Mutational analysis of a minibinder against the pyrophosphatase MutT

The target is the 8-oxo-dGTP pyrophosphatase MutT (NUDIX family) from Nocardioides.

Target sequence: MTVAFALVPASYVYLLREGGTGTEVLLQQRGPVPYMPGHWAAAAAGHVEPGETAYDAARREALEELGITDVALDFAFTMQRSQFGPAIEERVDWFFTARSWLGEPRVVEPEKAARLGWYALDALPEPMVPHEAYALAHLGSGVGYLTFGWGAPPHGGGPGRSIGAGSTARPQGGNP

Starting minibinder: MMTVAEVEALMRGAKQMDAQELNELKNAVNPVLAVYRKSGEDKEGERKLERMRDRLRKLLRYFM

Structure prediction before any mutation:
Amino acid sequence: MTVAFALVPASYVYLLREGGTGTEVLLQQRGPVPYMPGHWAAAAAGHVEPGETAYDAARREALEELGITDVALDFAFTMQRSQFGPAIEERVDWFFTARSWLGEPRVVEPEKAARLGWYALDALPEPMVPHEAYALAHLGSGVGYLTFGWGAPPHGGGPGRSIGAGSTARPQGGNP
Amino acid sequence: MMTVAEVEALMRGAKQMDAQELNELKNAVNPVLAVYRKSGEDKEGERKLERMRDRLRKLLRYFM
Repeated sequence: MTVAFALVPASYVYLLREGGTGTEVLLQQRGPVPYMPGHWAAAAAGHVEPGETAYDAARREALEELGITDVALDFAFTMQRSQFGPAIEERVDWFFTARSWLGEPRVVEPEKAARLGWYALDALPEPMVPHEAYALAHLGSGVGYLTFGWGAPPHGGGPGRSIGAGSTARPQGGNP
Repeated sequence: MMTVAEVEALMRGAKQMDAQELNELKNAVNPVLAVYRKSGEDKEGERKLERMRDRLRKLLRYFM
């Protein structure tokens, strides 16, 4: 039996607001979890489930992780990721921004997220989850499709960071 | 296809699973849940499956 290649879909939500010196994004600091503890990431993100569009998943995640509703999503771009590892790491990520919602964002899952914080897009906190730093750098650029993790296959680059070094793959990856 | 009881048994170890294992379990649960939703004959089983799938989704967020 032949198993078709598949991508695991996920949605990411960047809540935006205008601050005194420019646009700010709401980020969460990951808590004491196995993957990238202490790293900053989208305030809400998760897999798209059967029966959902990527928009549906983004709204569901915003409710589940932040407690907000009526999130007015704008599609930014997709990102195709690979880490040349298990199937779960073959990803298609839909990135959304939102500038209006109902409710006050809060940490609904304190065992997963340590805190929330607003940061200027040009002064992101460290450390960022690498593919999300790349995504944030492209907000407003007009690009519709990004790649991350493409290039030389990783083999023993240690922690998953070596895959992120492929953040320049887009110029070479001019895929299509 | 797994039964509800088999899913429950596997869920006891879910906190020790890695991302690939969690995703594989979620992918195995989804078709079972779809069958329960279409039949509508066992609402308690359906709710249990939904809670377990939701739990797997929450655990997967620890890896993204």

All structures here are models of the target with its binder, and all binding outcomes are predicted from them rather than measured.

The first trial, N30K, is predicted to bind worse than the starting design, which remains the incumbent. Binder N30, on helix 2, rests against target P50. Lysine keeps that contact and adds a salt bridge to target E49, but binder K26 loses its hydrogen bond to target H47 and binder R61 its salt bridge to target E61. These losses may outweigh the new charge pair.

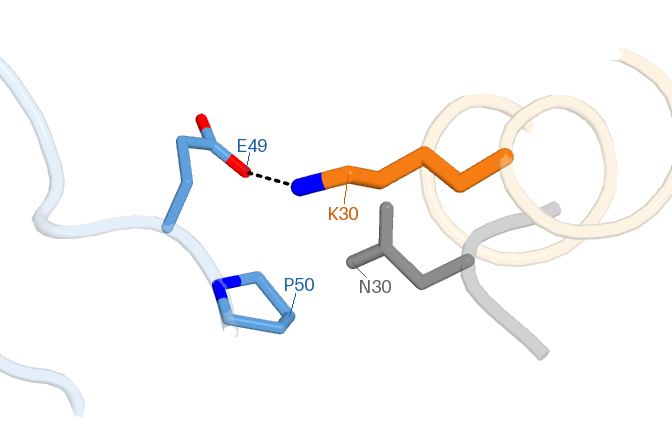
N30K beside target E49 and P50, with the old side chain gray, the new one orange and target residues blue. These views use one predicted model apiece and draw its polar contacts as dashes; a bond that most other predictions lack is treated as absent in the text.

With M64S, computed binding goes down sharply. The binder's C-terminal methionine lies against target Y12, A45, G46 and H47, whereas the serine variant cannot be placed reliably. A short, polar side chain probably leaves this surface uncovered.

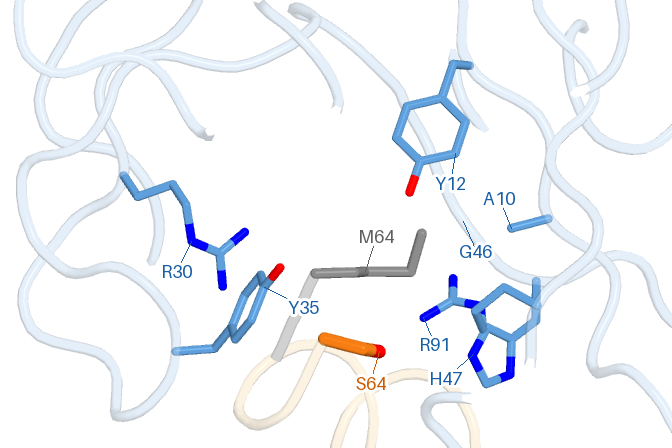
M64S among target A10, Y12, G46 and H47.

Q20I/R57H/Y62F also brings a large predicted loss. In the incumbent, Q20 hydrogen-bonds to the backbone of target A87 and I88, R57 forms salt bridges with target E49 and E64, and Y62 contacts target V33, P34 and K112. The variant has no dependable binding mode, and the loss cannot be assigned to any single mutation.

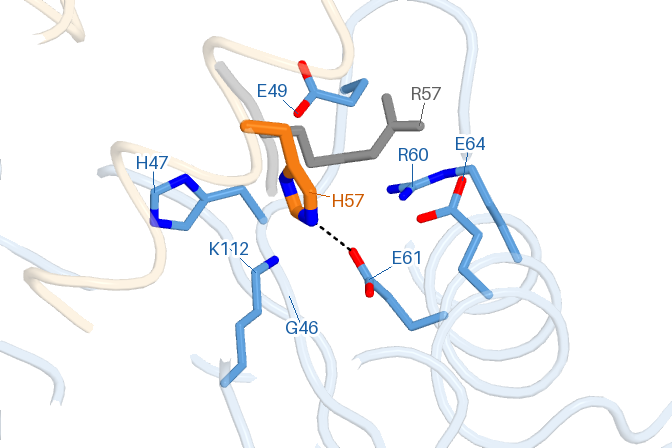
R57H near target E49, R60, E61 and E64.

R53N is predicted to boost binding and becomes the incumbent. On binder helix 3, the arginine only grazes target E49, while the shorter asparagine hydrogen-bonds to it. A well-placed amide may serve better than a loosely engaged charge, even though binder Q20 and K26 lose hydrogen bonds to target I88 and H47, respectively.

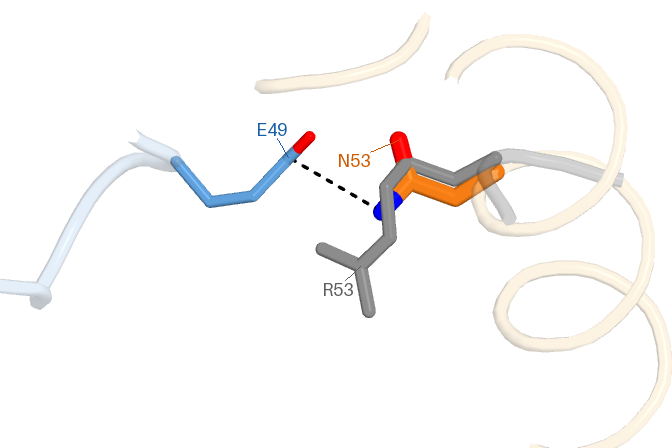
R53N next to target E49.

Q20S leaves computed binding about the same and is not kept. Glutamine and serine both merely brush target P86 and I88, so shortening this helix 2 side chain seems to remove little.

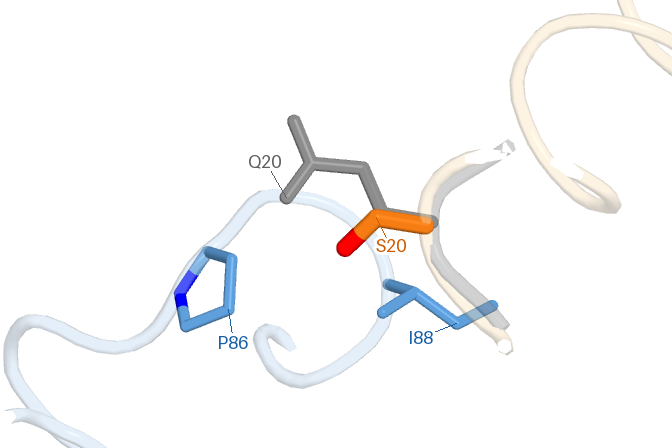
Q20S beside target P86 and I88.

The predicted effect of R51A is neutral, and the incumbent stands. Neither arginine nor alanine at this helix 3 position makes lasting contact with the target, which probably explains the tolerance.

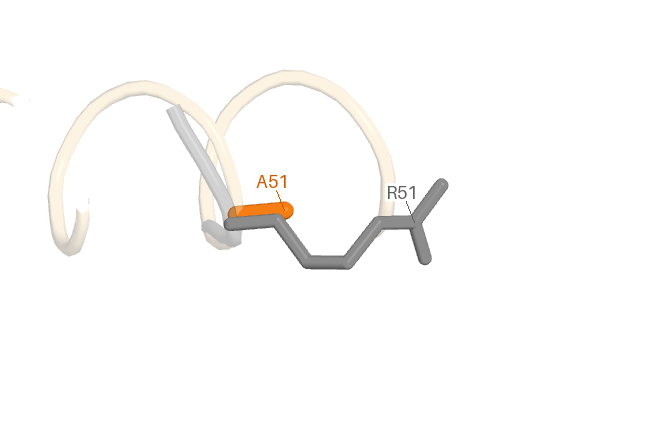
R51A, with no target residue close enough to be drawn.

K26I/Y62N/F63I is predicted to bind far worse. It removes the lysine paired with target E49, the aromatic ring against target V33 and K112, and the ring against target P34. No convincing complex emerges, and the three mutations cannot be judged separately.

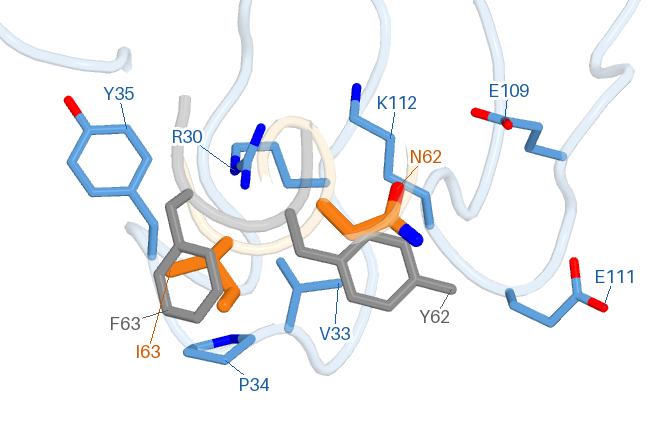
Y62N/F63I, laid onto the earlier design's pose, near target R30, V33, P34 and K112.

For R61M, the predicted effect is negative. Binder R61, on helix 3, forms salt bridges with target E61, E64 and E109. Methionine still lies against target E61 and E65 and avoids the nearby positive charge of target R60, but cannot pair with carboxylates. This acidic patch therefore appears to need charge as well as packing.

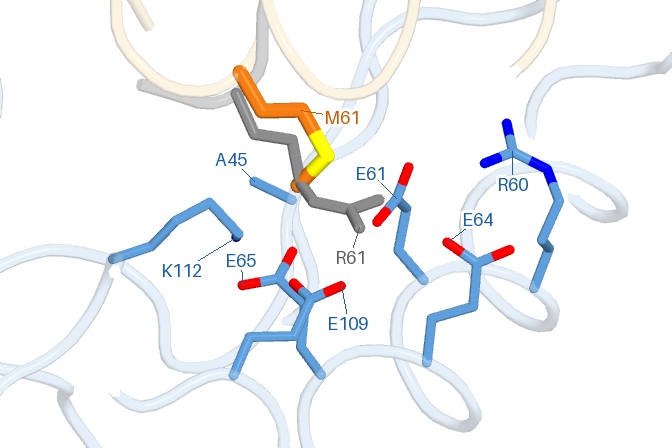
R61M among target R60, E61, E64, E65 and E109.

Q20N makes no appreciable difference to predicted binding and is set aside. Asparagine settles against target P86, which glutamine hardly reaches, while binder R57 loses its salt bridge to target E49. As with serine, a smaller polar residue is tolerated here.

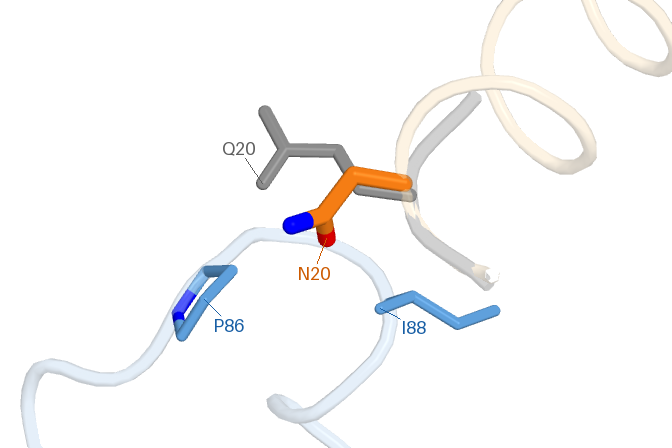
Q20N beside target P86 and I88.

Computed binding stays level with S39A/N53R/Y62D, so the incumbent is retained. Binder position 39 stays clear of the target, and the restored R53 replaces the hydrogen bond to target E49 with a salt bridge. Binder D62 keeps the tyrosine's contacts with target R30, V33 and K112, adding a salt bridge to K112 and a backbone-to-backbone hydrogen bond with target Y35. A benefit from aspartate may be offset by undoing R53N, but the trial does not separate these effects.

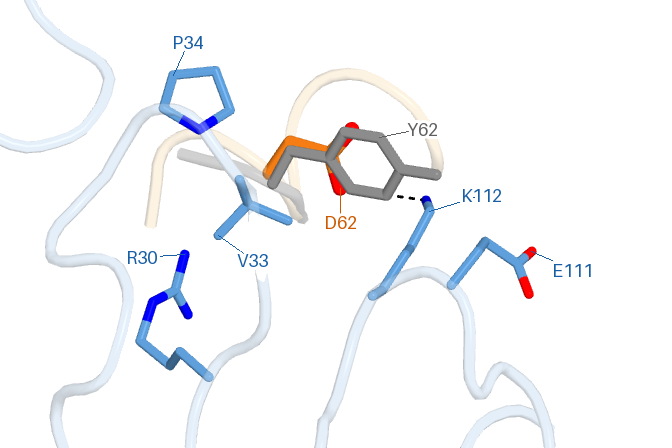
Y62D near target R30, V33, P34 and K112.

L60F is predicted to diminish binding. Both side chains lie against target H47 from binder helix 3, so the ring finds no new partner. Nearby, binder R57 loses its salt bridge to target E49, while binder R61 gains bonds to target R30 and E65. The extra bulk may disturb the fit, although these mixed changes give no clear explanation.

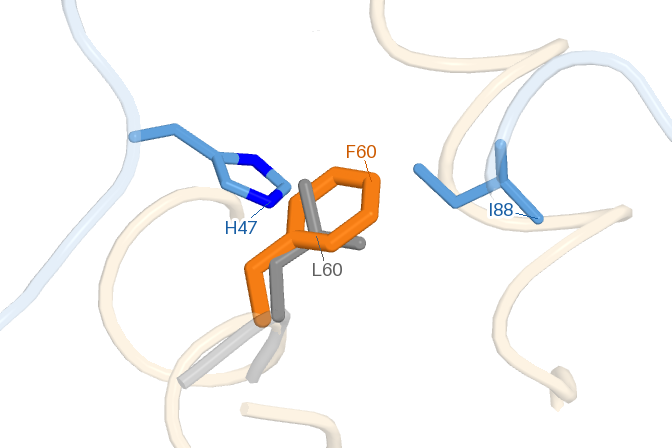
L60F beside target H47 and I88.

At the same position, L60N produces a large predicted loss. Leucine's contact with target H47 gives way to a complex that cannot be modeled with confidence. Asparagine is polar and less favorable in a helix, so taken with phenylalanine it suggests a preference for a medium-sized aliphatic residue.

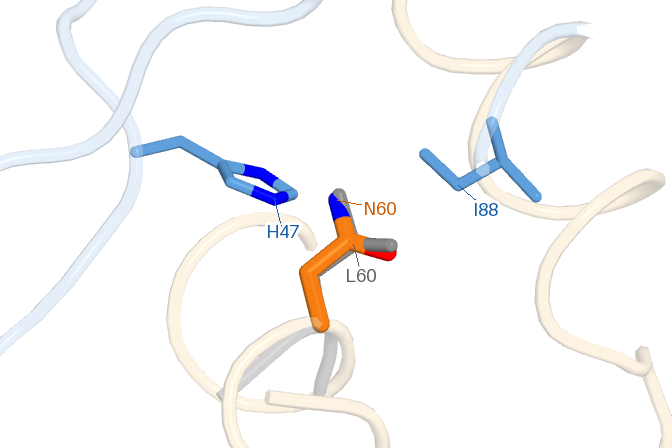
L60N beside target H47 and I88.

R57H/Y62D/F63W yields a predicted gain and becomes the incumbent. Binder H57 gives up arginine's salt bridges, instead touching target H47 and hydrogen-bonding to target E49, R60 and E61. Binder D62 again pairs with target K112 and bonds to the backbone of target Y35, while W63 offers a larger ring to target P34. Binder K58 also gains a backbone hydrogen bond with target K112. Opposite charges and ring-on-proline packing are both plausible contributors, but no mutation can be credited individually.

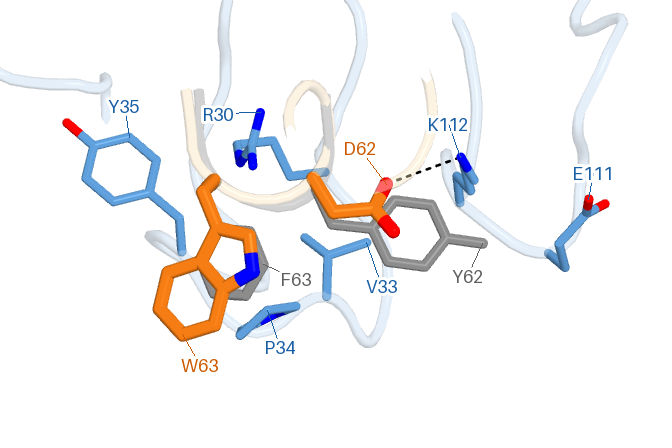
Y62D/F63W near target R30, V33, P34, Y35 and K112.

Computed binding goes down steeply with H57F. Phenylalanine retains a ring but cannot reproduce histidine's hydrogen bonds to target E49, R60 and E61, and the variant's position on the target becomes uncertain. This charged surface probably requires a polar partner.

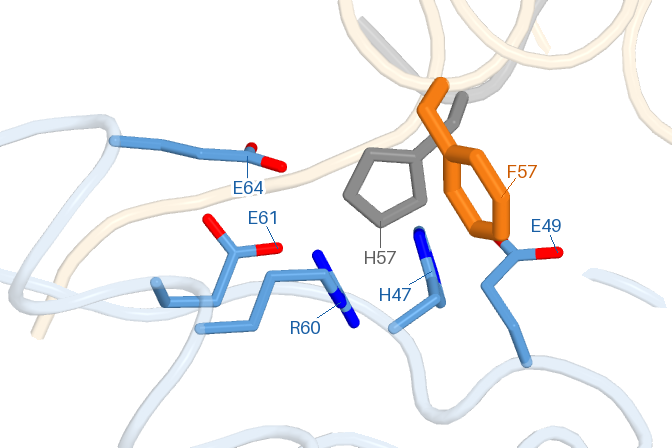
H57F, laid onto the earlier design's pose, near target E49, R60 and E61.

The predicted effect of K26E is strongly negative. Binder K26, on helix 2, forms a salt bridge with target E49, and the glutamate variant finds no reliable placement. The charge reversal presumably turns attraction into repulsion.

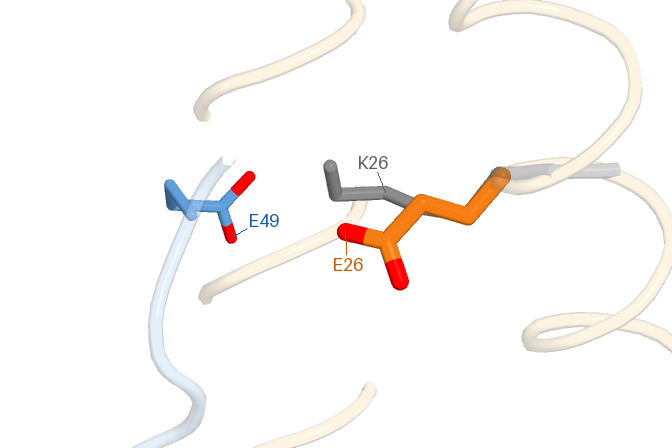
K26E, laid onto the earlier design's pose, beside target E49.

N30Y/N53D/L60Y is likewise predicted to bind much worse. In the incumbent, N30 rests on target P50, N53 skims target E49, and L60 lightly touches target H47 and I88. The variant gives no trustworthy complex. An acid near E49 or the bulk of either tyrosine could be responsible.

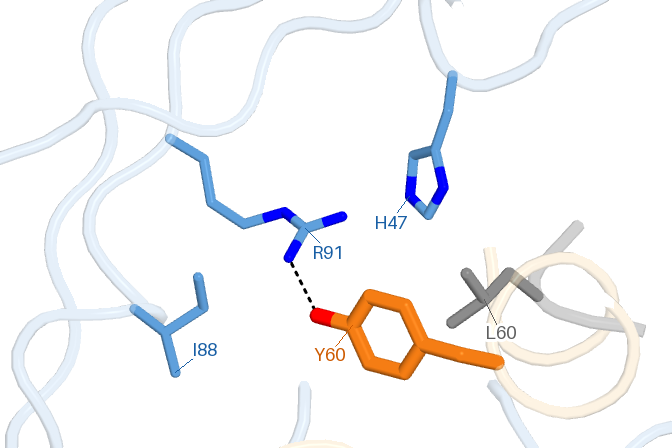
L60Y near target H47, I88 and R91.

With H57R, computed binding goes up, and the variant becomes the incumbent. Arginine trades histidine's hydrogen bonds for salt bridges with target E61 and E64, which appear to outweigh its proximity to the positive target R60. Binder N53 also recovers its hydrogen bond to target E49. Because this mutation restores the original residue, the earlier gain evidently comes from Y62D, F63W or both, rather than from histidine.

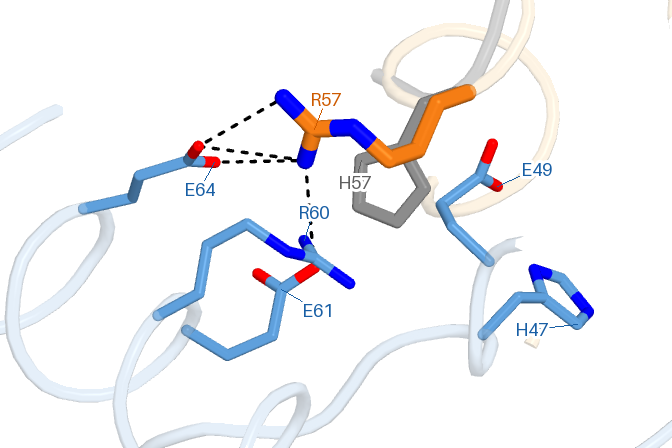
H57R among target E49, R60, E61 and E64.

M64E is predicted to diminish binding greatly and is not kept. Binder M64 covers target A10, Y12, A45, G46 and H47. Glutamate retains only H47 among these partners, hydrogen-bonding to it and forming a salt bridge with target R91. As with serine, the likely cost is lost nonpolar packing, for which the new polar bonds do not compensate.

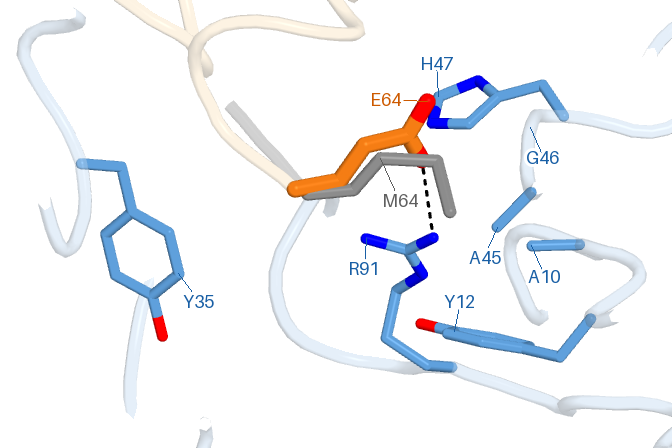
M64E among target A10, Y12, A45, G46, H47 and R91.

The best design overall is the incumbent produced by H57R. It differs from the start by R53N/Y62D/F63W and is predicted to bind far better, with a confidently modeled interface.

Final sequence: MMTVAEVEALMRGAKQMDAQELNELKNAVNPVLAVYRKSGEDKEGERKLERMNDRLRKLLRDWM

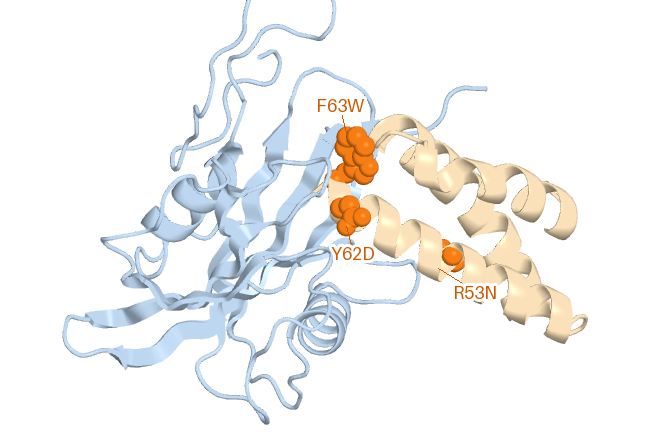
The final complex, with the target pale blue, the binder pale orange and side chains that differ from the start as orange spheres.

Against this target, the predictions favor a binder that combines positive charge with a nonpolar C-terminal anchor. Binder R57 and R61 engage the acidic patch of target E61, E64 and E109, while binder K26 and a neutral N53 meet target E49. Binder M64 supplies a long, nonpolar side chain for the surface around target Y12, A45, G46 and H47, and leucine is preferred at binder position 60. Aspartate at binder position 62, facing target K112, and tryptophan at 63, against target P34, are favored as a pair. Binder position 20 tolerates small polar residues, and position 51 tolerates alanine.

The predictions disfavor an acid at binder position 26, lysine at 30, nonpolar replacements at 57 or 61, phenylalanine or asparagine at 60, and short polar or acidic residues at 64. A new salt bridge alone is not enough to improve predicted binding when it comes at the expense of existing contacts.